# Shaping a nanobody against a DUF4352 protein

The target is a DUF4352 domain-containing protein from Geodermatophilus, possibly just one domain of it. The site combines short helices, strand residues and loops, with exposed aromatic and methionine side chains among acidic ones.

Target sequence: MGDYQVSVDAVQLDGNAAVAAANEFNEAPTGQHVIAQLTVTYTGAEEGTPGWDLSAVFHGTDARQYSDADCMTALADDAMEAPTLNPGGSDTFQFCMDVPPSAIPGGQLSVEPTMSFEDERVYYAVQ

Starting nanobody (VHH): QVKLQESGGGLVQPGGSLRLSCASSVPTFTYYLSGWYRQAPGKQRELVAGIMHNGRTEYADSVKGRFTISRDDAKNTVFLQMNSLTTEDTAVYYCNALVKVNGRKVEYWGQGTQVTVSS

Folding the sequences together gives this model.
């Protein structure tokens, strides 16, 4: 998937308590926080910034997409704080998405390169 | 508030050329990445070309060798040079930028410019 091997380690469908605990200044979600934990290995030639190079999207059962870019929170292992990786480097970090609770059961998580010219989107079942 | 404004679209014959410009209200050196997308009637918007903060460029297979993306930070402008145009290139072209704001990803879009390749 782009210059990364990606594993989705966990998806927390109700992450509100974890987000609130991660930082006292986090605001409540418009819907409900969904937290995806990823482990990635950079396979490119130079260097990778995986929190920027990758995007996570929750596909709700309401046929709408909820991007990590729209979740304005600081997580315990926030993707935006993930280190720059040299070739072969690995890191584990979290993305959040803000999803209406009614759209969560039966939804899917996808991960893709932030700049993608091919359908490199990979879907994961979340249950 | 970031504003992106496309220009340079228009009507052109097959085999002709156009150069699109995307003027930015903020310094383009602050971009993580910038790109050009296009949307033909009844189709999904698709990425055509991208340029990253380190200068790396990427192109859709359908435009490789014909299109060139570039960034001029002195002019705060991203360009798309389009050569050897075909009727399949007819679309509204949008510029896009991904900018780091307060440690978060923020995506901005222009309003679009029409490119029509008429046989």

Residues are numbered sequentially along each chain, not by an antibody scheme. All structures and binding outcomes here are computed predictions, not laboratory measurements.

Initially, binder Tyr32 in CDR1 and Lys100 and Lys105 in CDR3 gather around target Trp52, while CDR2 and the framework cover target Met115 and Phe117. Each design is built on and compared with the best so far, called the reference.

## Arg104→Lys

Does it matter which positive side chain sits at this CDR3 position? Predicted binding is about the same, so arginine stays. Both residues lie against target Met72 and hydrogen-bond to the Thr73 backbone. Lysine adds packing on target Thr73 and a salt bridge to Asp78, without evident benefit.

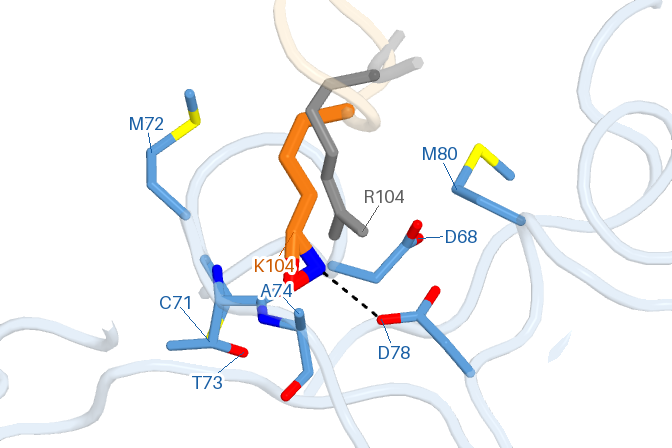
Arg104→Lys, with the old side chain gray, the new one orange and target residues, including Met72, Thr73 and Asp78, blue. Here and below, any dashes link polar atoms that lie close in one sampled model; the text goes by what most predictions agree on, which may be fewer bonds.

## Arg56→Tyr/Lys100→Pro

What if tyrosine enters CDR2 and proline enters CDR3? The pair is predicted to weaken binding and is dropped. In the reference, Arg56 forms a salt bridge with target Asp3 and Lys100 rests on target Trp52. The variant cannot be placed reliably, so a lost charge pair or a proline-constrained loop are only possible causes.

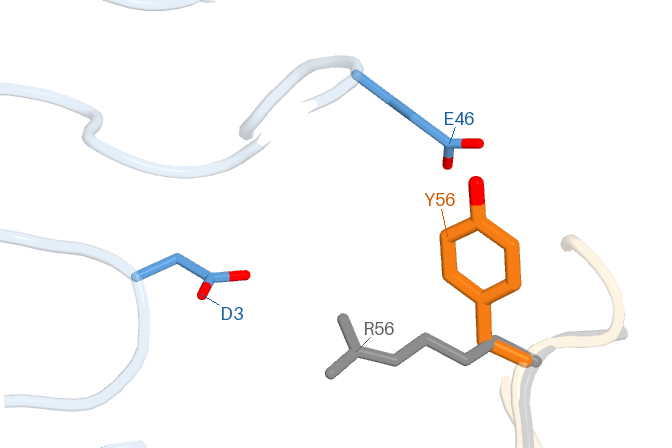
Arg56→Tyr, overlaid on the earlier design's pose, near target Asp3 and Glu46.

## Glu58→Gly/Val106→Ala

What comes of shrinking one residue in CDR2 and another in CDR3? This is predicted to strengthen binding, and the design becomes the reference. Glu58 lay against target Met115 and Phe117, which glycine only grazes. Ala106 brushes target Ala69, whereas valine had no lasting contact, and binder Leu33 gains packing on target Thr114 and Met115. Removing a carboxylate from a greasy patch may help, though either change could be responsible.

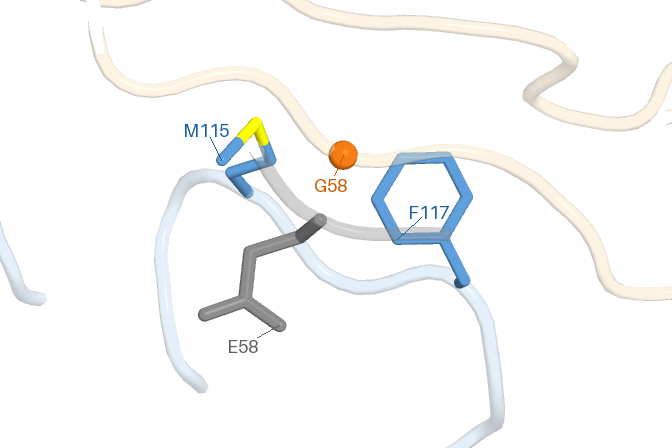
Glu58→Gly beside target Met115 and Phe117.

## Leu33→Trp/Arg104→Leu

How does tryptophan in CDR1 fare alongside leucine in CDR3? Together they are predicted to weaken binding, and neither is kept. Trp33 retains target Met115 but loses Thr114. Leu104 lies along target Met72, Thr73 and Ala74, but lacks arginine's hydrogen bond to Thr73 and the Asp78 salt bridge present in this reference. Binder Lys105 also loses its hydrogen bond to the target Leu54 backbone. Added bulk, lost polar contacts or both may matter.

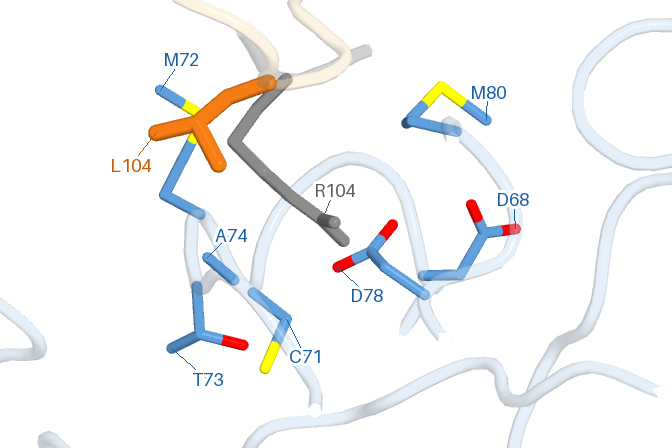
Arg104→Leu near target Met72, Thr73, Ala74 and Asp78.

## Gly58→Leu/Glu107→Asp

Suppose position 58 takes a hydrophobic side chain while a CDR3 acid shortens: what follows? Binding is predicted to weaken sharply, so the reference stands. Gly58 only skimmed target Met115 and Phe117, Glu107 had no regular partner, and the variant has no dependable pose. Position 58 may need smallness or flexibility more than hydrophobicity, but Asp107 cannot be cleared of blame.

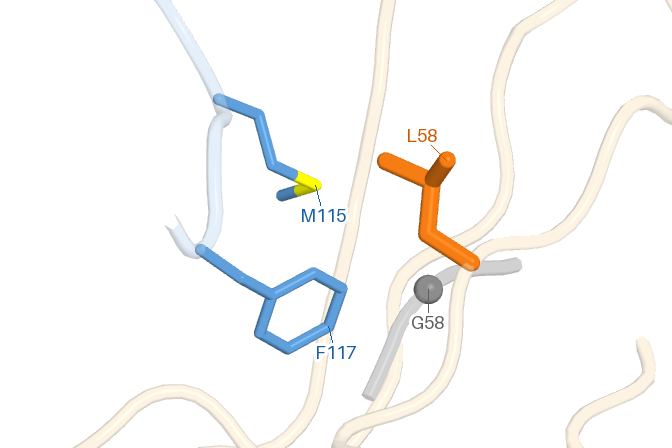
Gly58→Leu with target Met115 and Phe117.

## Gly50→Tyr

What does an aromatic ring do in place of this CDR2 glycine? Predicted binding hardly moves, and glycine remains. Tyrosine packs against target Met115 and Phe117, which glycine scarcely reached. Binder Ala60 gains target Phe117, Lys105 hydrogen-bonds to target Ser55, and Asp61 escapes the like charge of target Glu118. However, Leu33 loses target Thr114 and Met52 loses target Met115, so gains and losses may cancel.

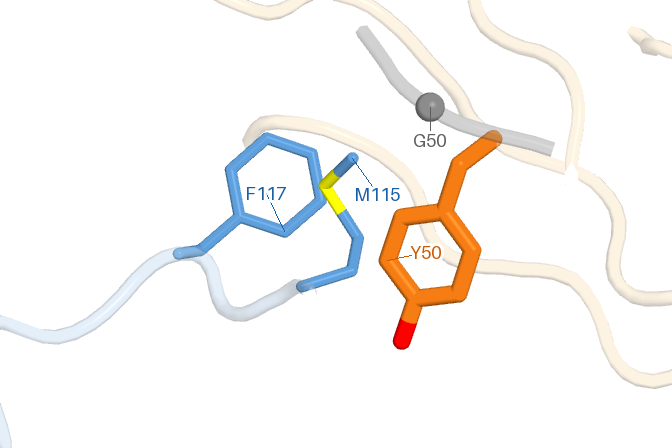
Gly50→Tyr beside target Met115 and Phe117.

## Lys100→Ile/Glu107→Ser

What happens when CDR3 gives up two opposite charges? The changes are predicted to weaken binding and are set aside. Isoleucine sits on target Trp52 as lysine did, and neither residue at 107 holds the target consistently. The contacts do not explain this result.

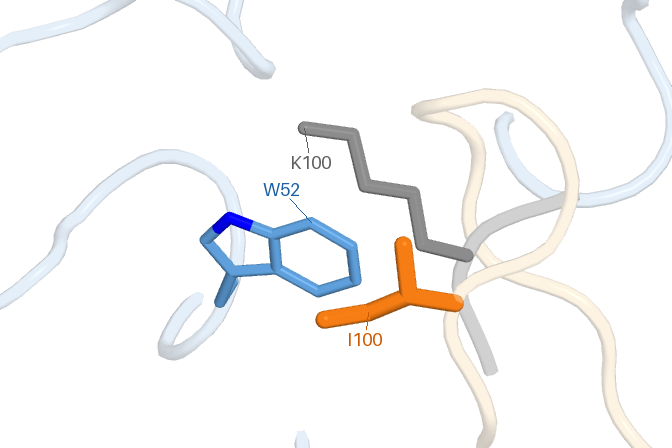
Lys100→Ile next to target Trp52.

## Val101→Glu/Arg104→Ile

And if CDR3 gains an acid while trading arginine for isoleucine? Binding is predicted to stay roughly level, leaving the reference in place. Position 101 makes no stable contact either way. Ile104 keeps the packing on target Met72 and Thr73 without the hydrogen bond or salt bridge, and binder Lys105 loses its bond to target Leu54. Those polar contacts seem dispensable here, which casts suspicion on Trp33 in the earlier pair.

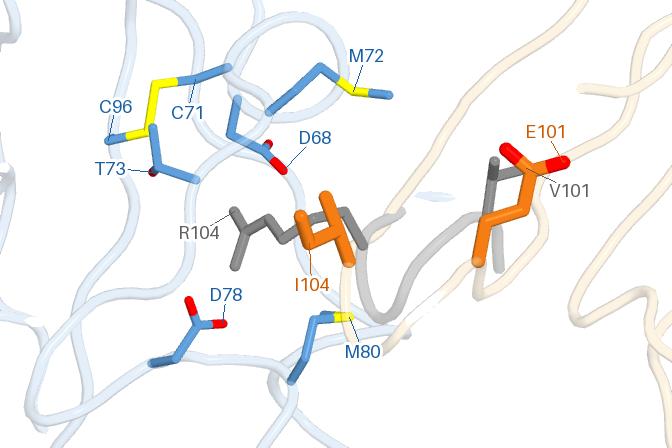
Val101→Glu/Arg104→Ile with target residues including Met72, Thr73 and Asp78.

## Met52→Leu/Lys100→Ala

How does the interface respond to leucine in CDR2 and alanine in CDR3? The combination is predicted to strengthen binding, and both carry forward. Leu52 takes over methionine's packing on target Met115, Ala100 still meets target Trp52, and binder Tyr32 gains target Thr114. Side chains with fewer rotatable bonds may settle more easily, although neither change is tested alone.

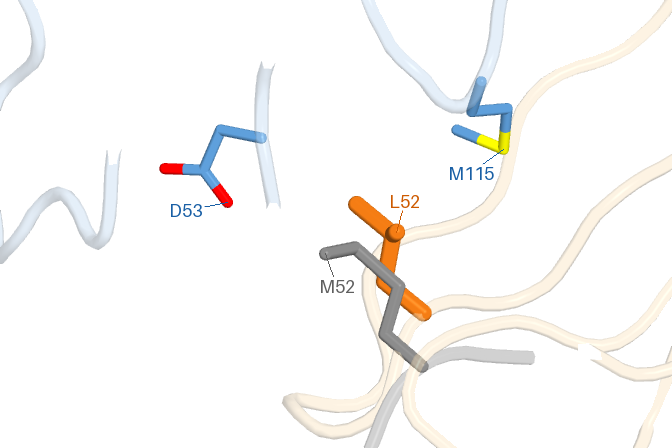
Met52→Leu near target Asp53 and Met115.

## Tyr32→Glu/Arg104→Ser

What about an acid in CDR1 with a small polar residue in CDR3? This design is predicted to weaken binding greatly and is discarded. No trustworthy pose emerges. Tyr32 had packed against target Trp52 and Thr114 and hydrogen-bonded to Asp53, while Arg104 engaged target Met72, Thr73 and Asp78. Since position 104 tolerates some replacements, the likelier cause is exchanging a ring for a negative charge beside target Asp53, though serine may contribute.

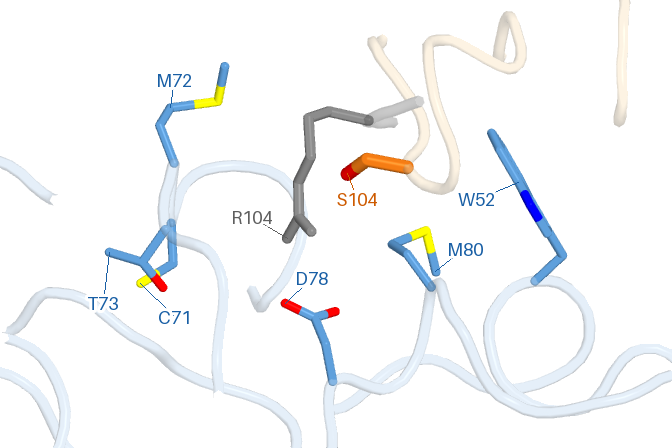
Arg104→Ser, superimposed on the earlier design's pose, near target Met72, Thr73 and Asp78.

## Ser34→Gly

What is the effect of removing a small CDR1 side chain? It is predicted to strengthen binding, making this the reference. Neither serine nor glycine keeps any contact with the target, so the contacts offer no explanation. Glycine might give neighbouring binder Tyr32 and Leu33 freedom to settle, but that is conjecture.

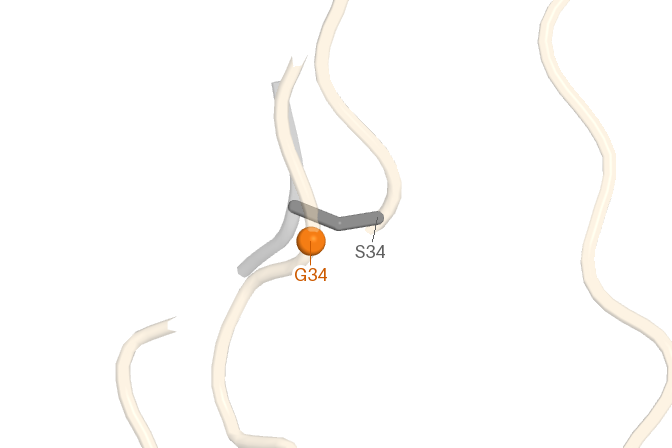
Ser34→Gly, with no target residue near enough to be drawn.

## Leu33→Glu

How is a negative charge received one position earlier? Binding is predicted to weaken severely, and leucine stays. Leu33 lay against target Thr114 and Met115, whereas the glutamate variant cannot be positioned with confidence. This change stands alone, and a plausible reason is the cost of stripping water from a carboxylate against a largely nonpolar surface.

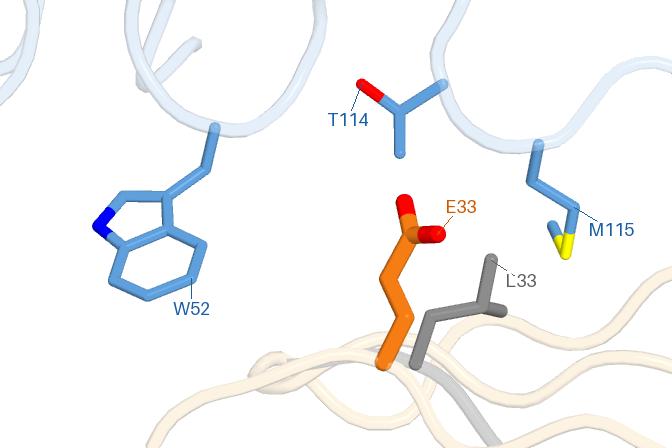
Leu33→Glu with target Trp52, Thr114 and Met115.

## Gly50→Ser/Arg56→Leu

Where does adding a hydroxyl and removing a charge leave CDR2? The pair is predicted to weaken binding markedly and is not adopted. Ser50, like glycine, only brushes target Met115 and Phe117. Arg56 was by now just grazing target Asp3, and leucine instead meets target Glu46.

Elsewhere, binder Tyr32 and Leu33 lose target Thr114, and Tyr32 picks up target Thr49. Target Met115 loses binder Leu52 and gains Tyr37 and Leu47. This suggests a less favorable seating, which either change could cause.

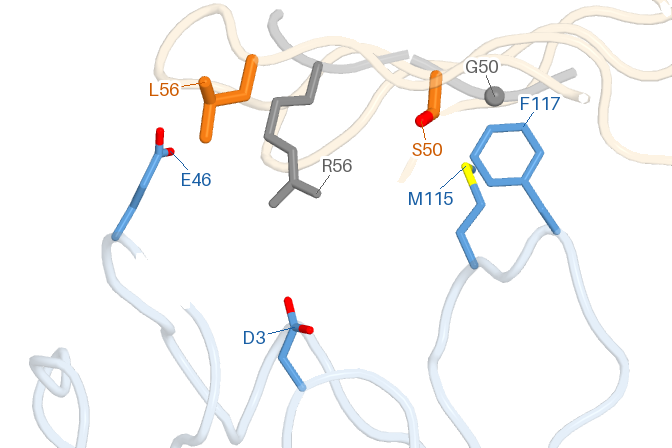
Gly50→Ser/Arg56→Leu with target Asp3, Glu46, Met115 and Phe117.

## Val99→Leu

Does one extra carbon in CDR3 make a difference? Predicted binding is essentially unchanged, so valine is retained. Both side chains make only glancing contact with target Trp52, and binder Leu33 loses target Thr114 at little apparent cost.

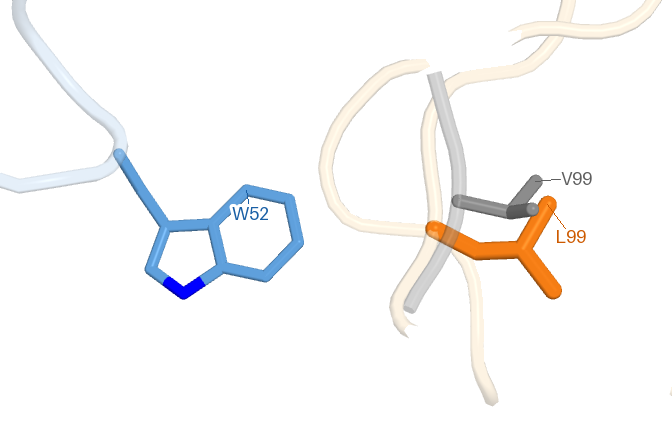
Val99→Leu near target Trp52.

## Leu98→Phe

What does an aromatic ring do next door in CDR3? It is predicted to weaken binding, and the reference holds. Leu98 rested against target Trp52, but phenylalanine meets Thr114 instead, and binder Lys105 loses target Ala69. The larger, flat ring may fit poorly in the space leucine fills.

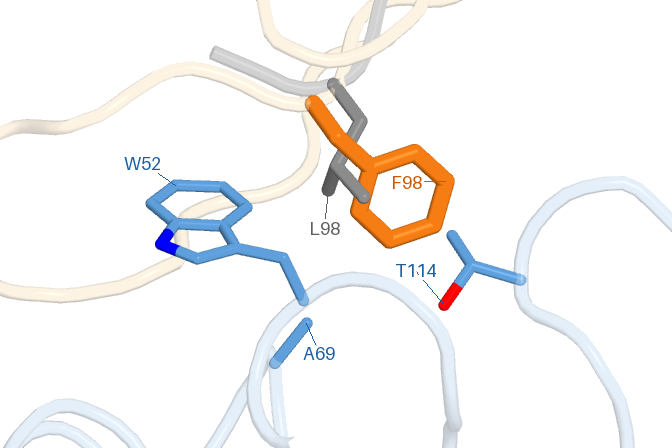
Leu98→Phe among target Trp52, Ala69 and Thr114.

## The resulting nanobody

The best design carries Ser34→Gly/Met52→Leu/Glu58→Gly/Lys100→Ala/Val106→Ala. It is predicted to bind far more strongly than the start, with moderate confidence in the modelled interface.

Final sequence: QVKLQESGGGLVQPGGSLRLSCASSVPTFTYYLGGWYRQAPGKQRELVAGILHNGRTGYADSVKGRFTISRDDAKNTVFLQMNSLTTEDTAVYYCNALVAVNGRKAEYWGQGTQVTVSS

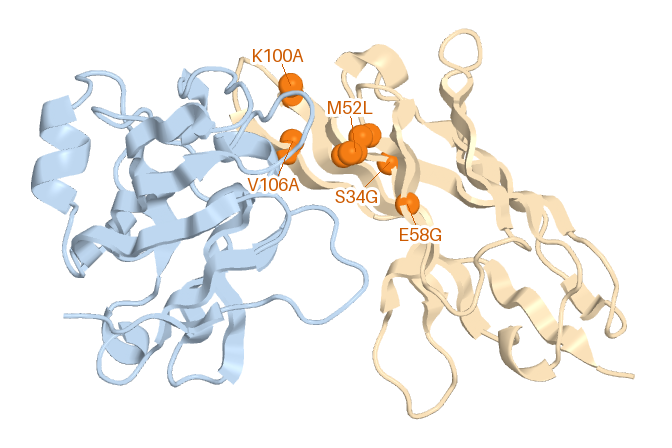
The whole final complex, with the target pale blue, the binder pale orange and side chains that differ from the start as orange spheres.

## What does this target want from a binder?

The predictions favor close, mostly nonpolar cover of two patches. Target Trp52 is surrounded by binder Tyr32, Leu98, Ala100 and Lys105, with the tyrosine also hydrogen-bonding to target Asp53. The target loop bearing Thr114, Met115 and Phe117 takes binder Tyr32 and leucines 33, 47 and 52. That suggests an aromatic hydrogen-bond donor at 32 and medium aliphatic side chains at 33, 47, 52 and 98.

Binder Lys105 also bonds to the backbone of target Gly51 and Leu54 and pairs with Asp68, so a long cation looks suitable, although neither it nor Leu47 is ever varied. Binder Arg104 engages target Cys71, Met72, Thr73 and Asp78, yet appears more replaceable.

The predictions also favor glycine at 34 and, on evidence from paired changes, small residues at 58, 100 and 106. They disfavor an acid at 33 and phenylalanine at 98. Less certainly, they argue against an acid at 32, tryptophan at 33, leucine at 58, proline or isoleucine at 100, and replacing binder Arg56 or Glu107. Added bulk alone brings no predicted gain wherever it is tried.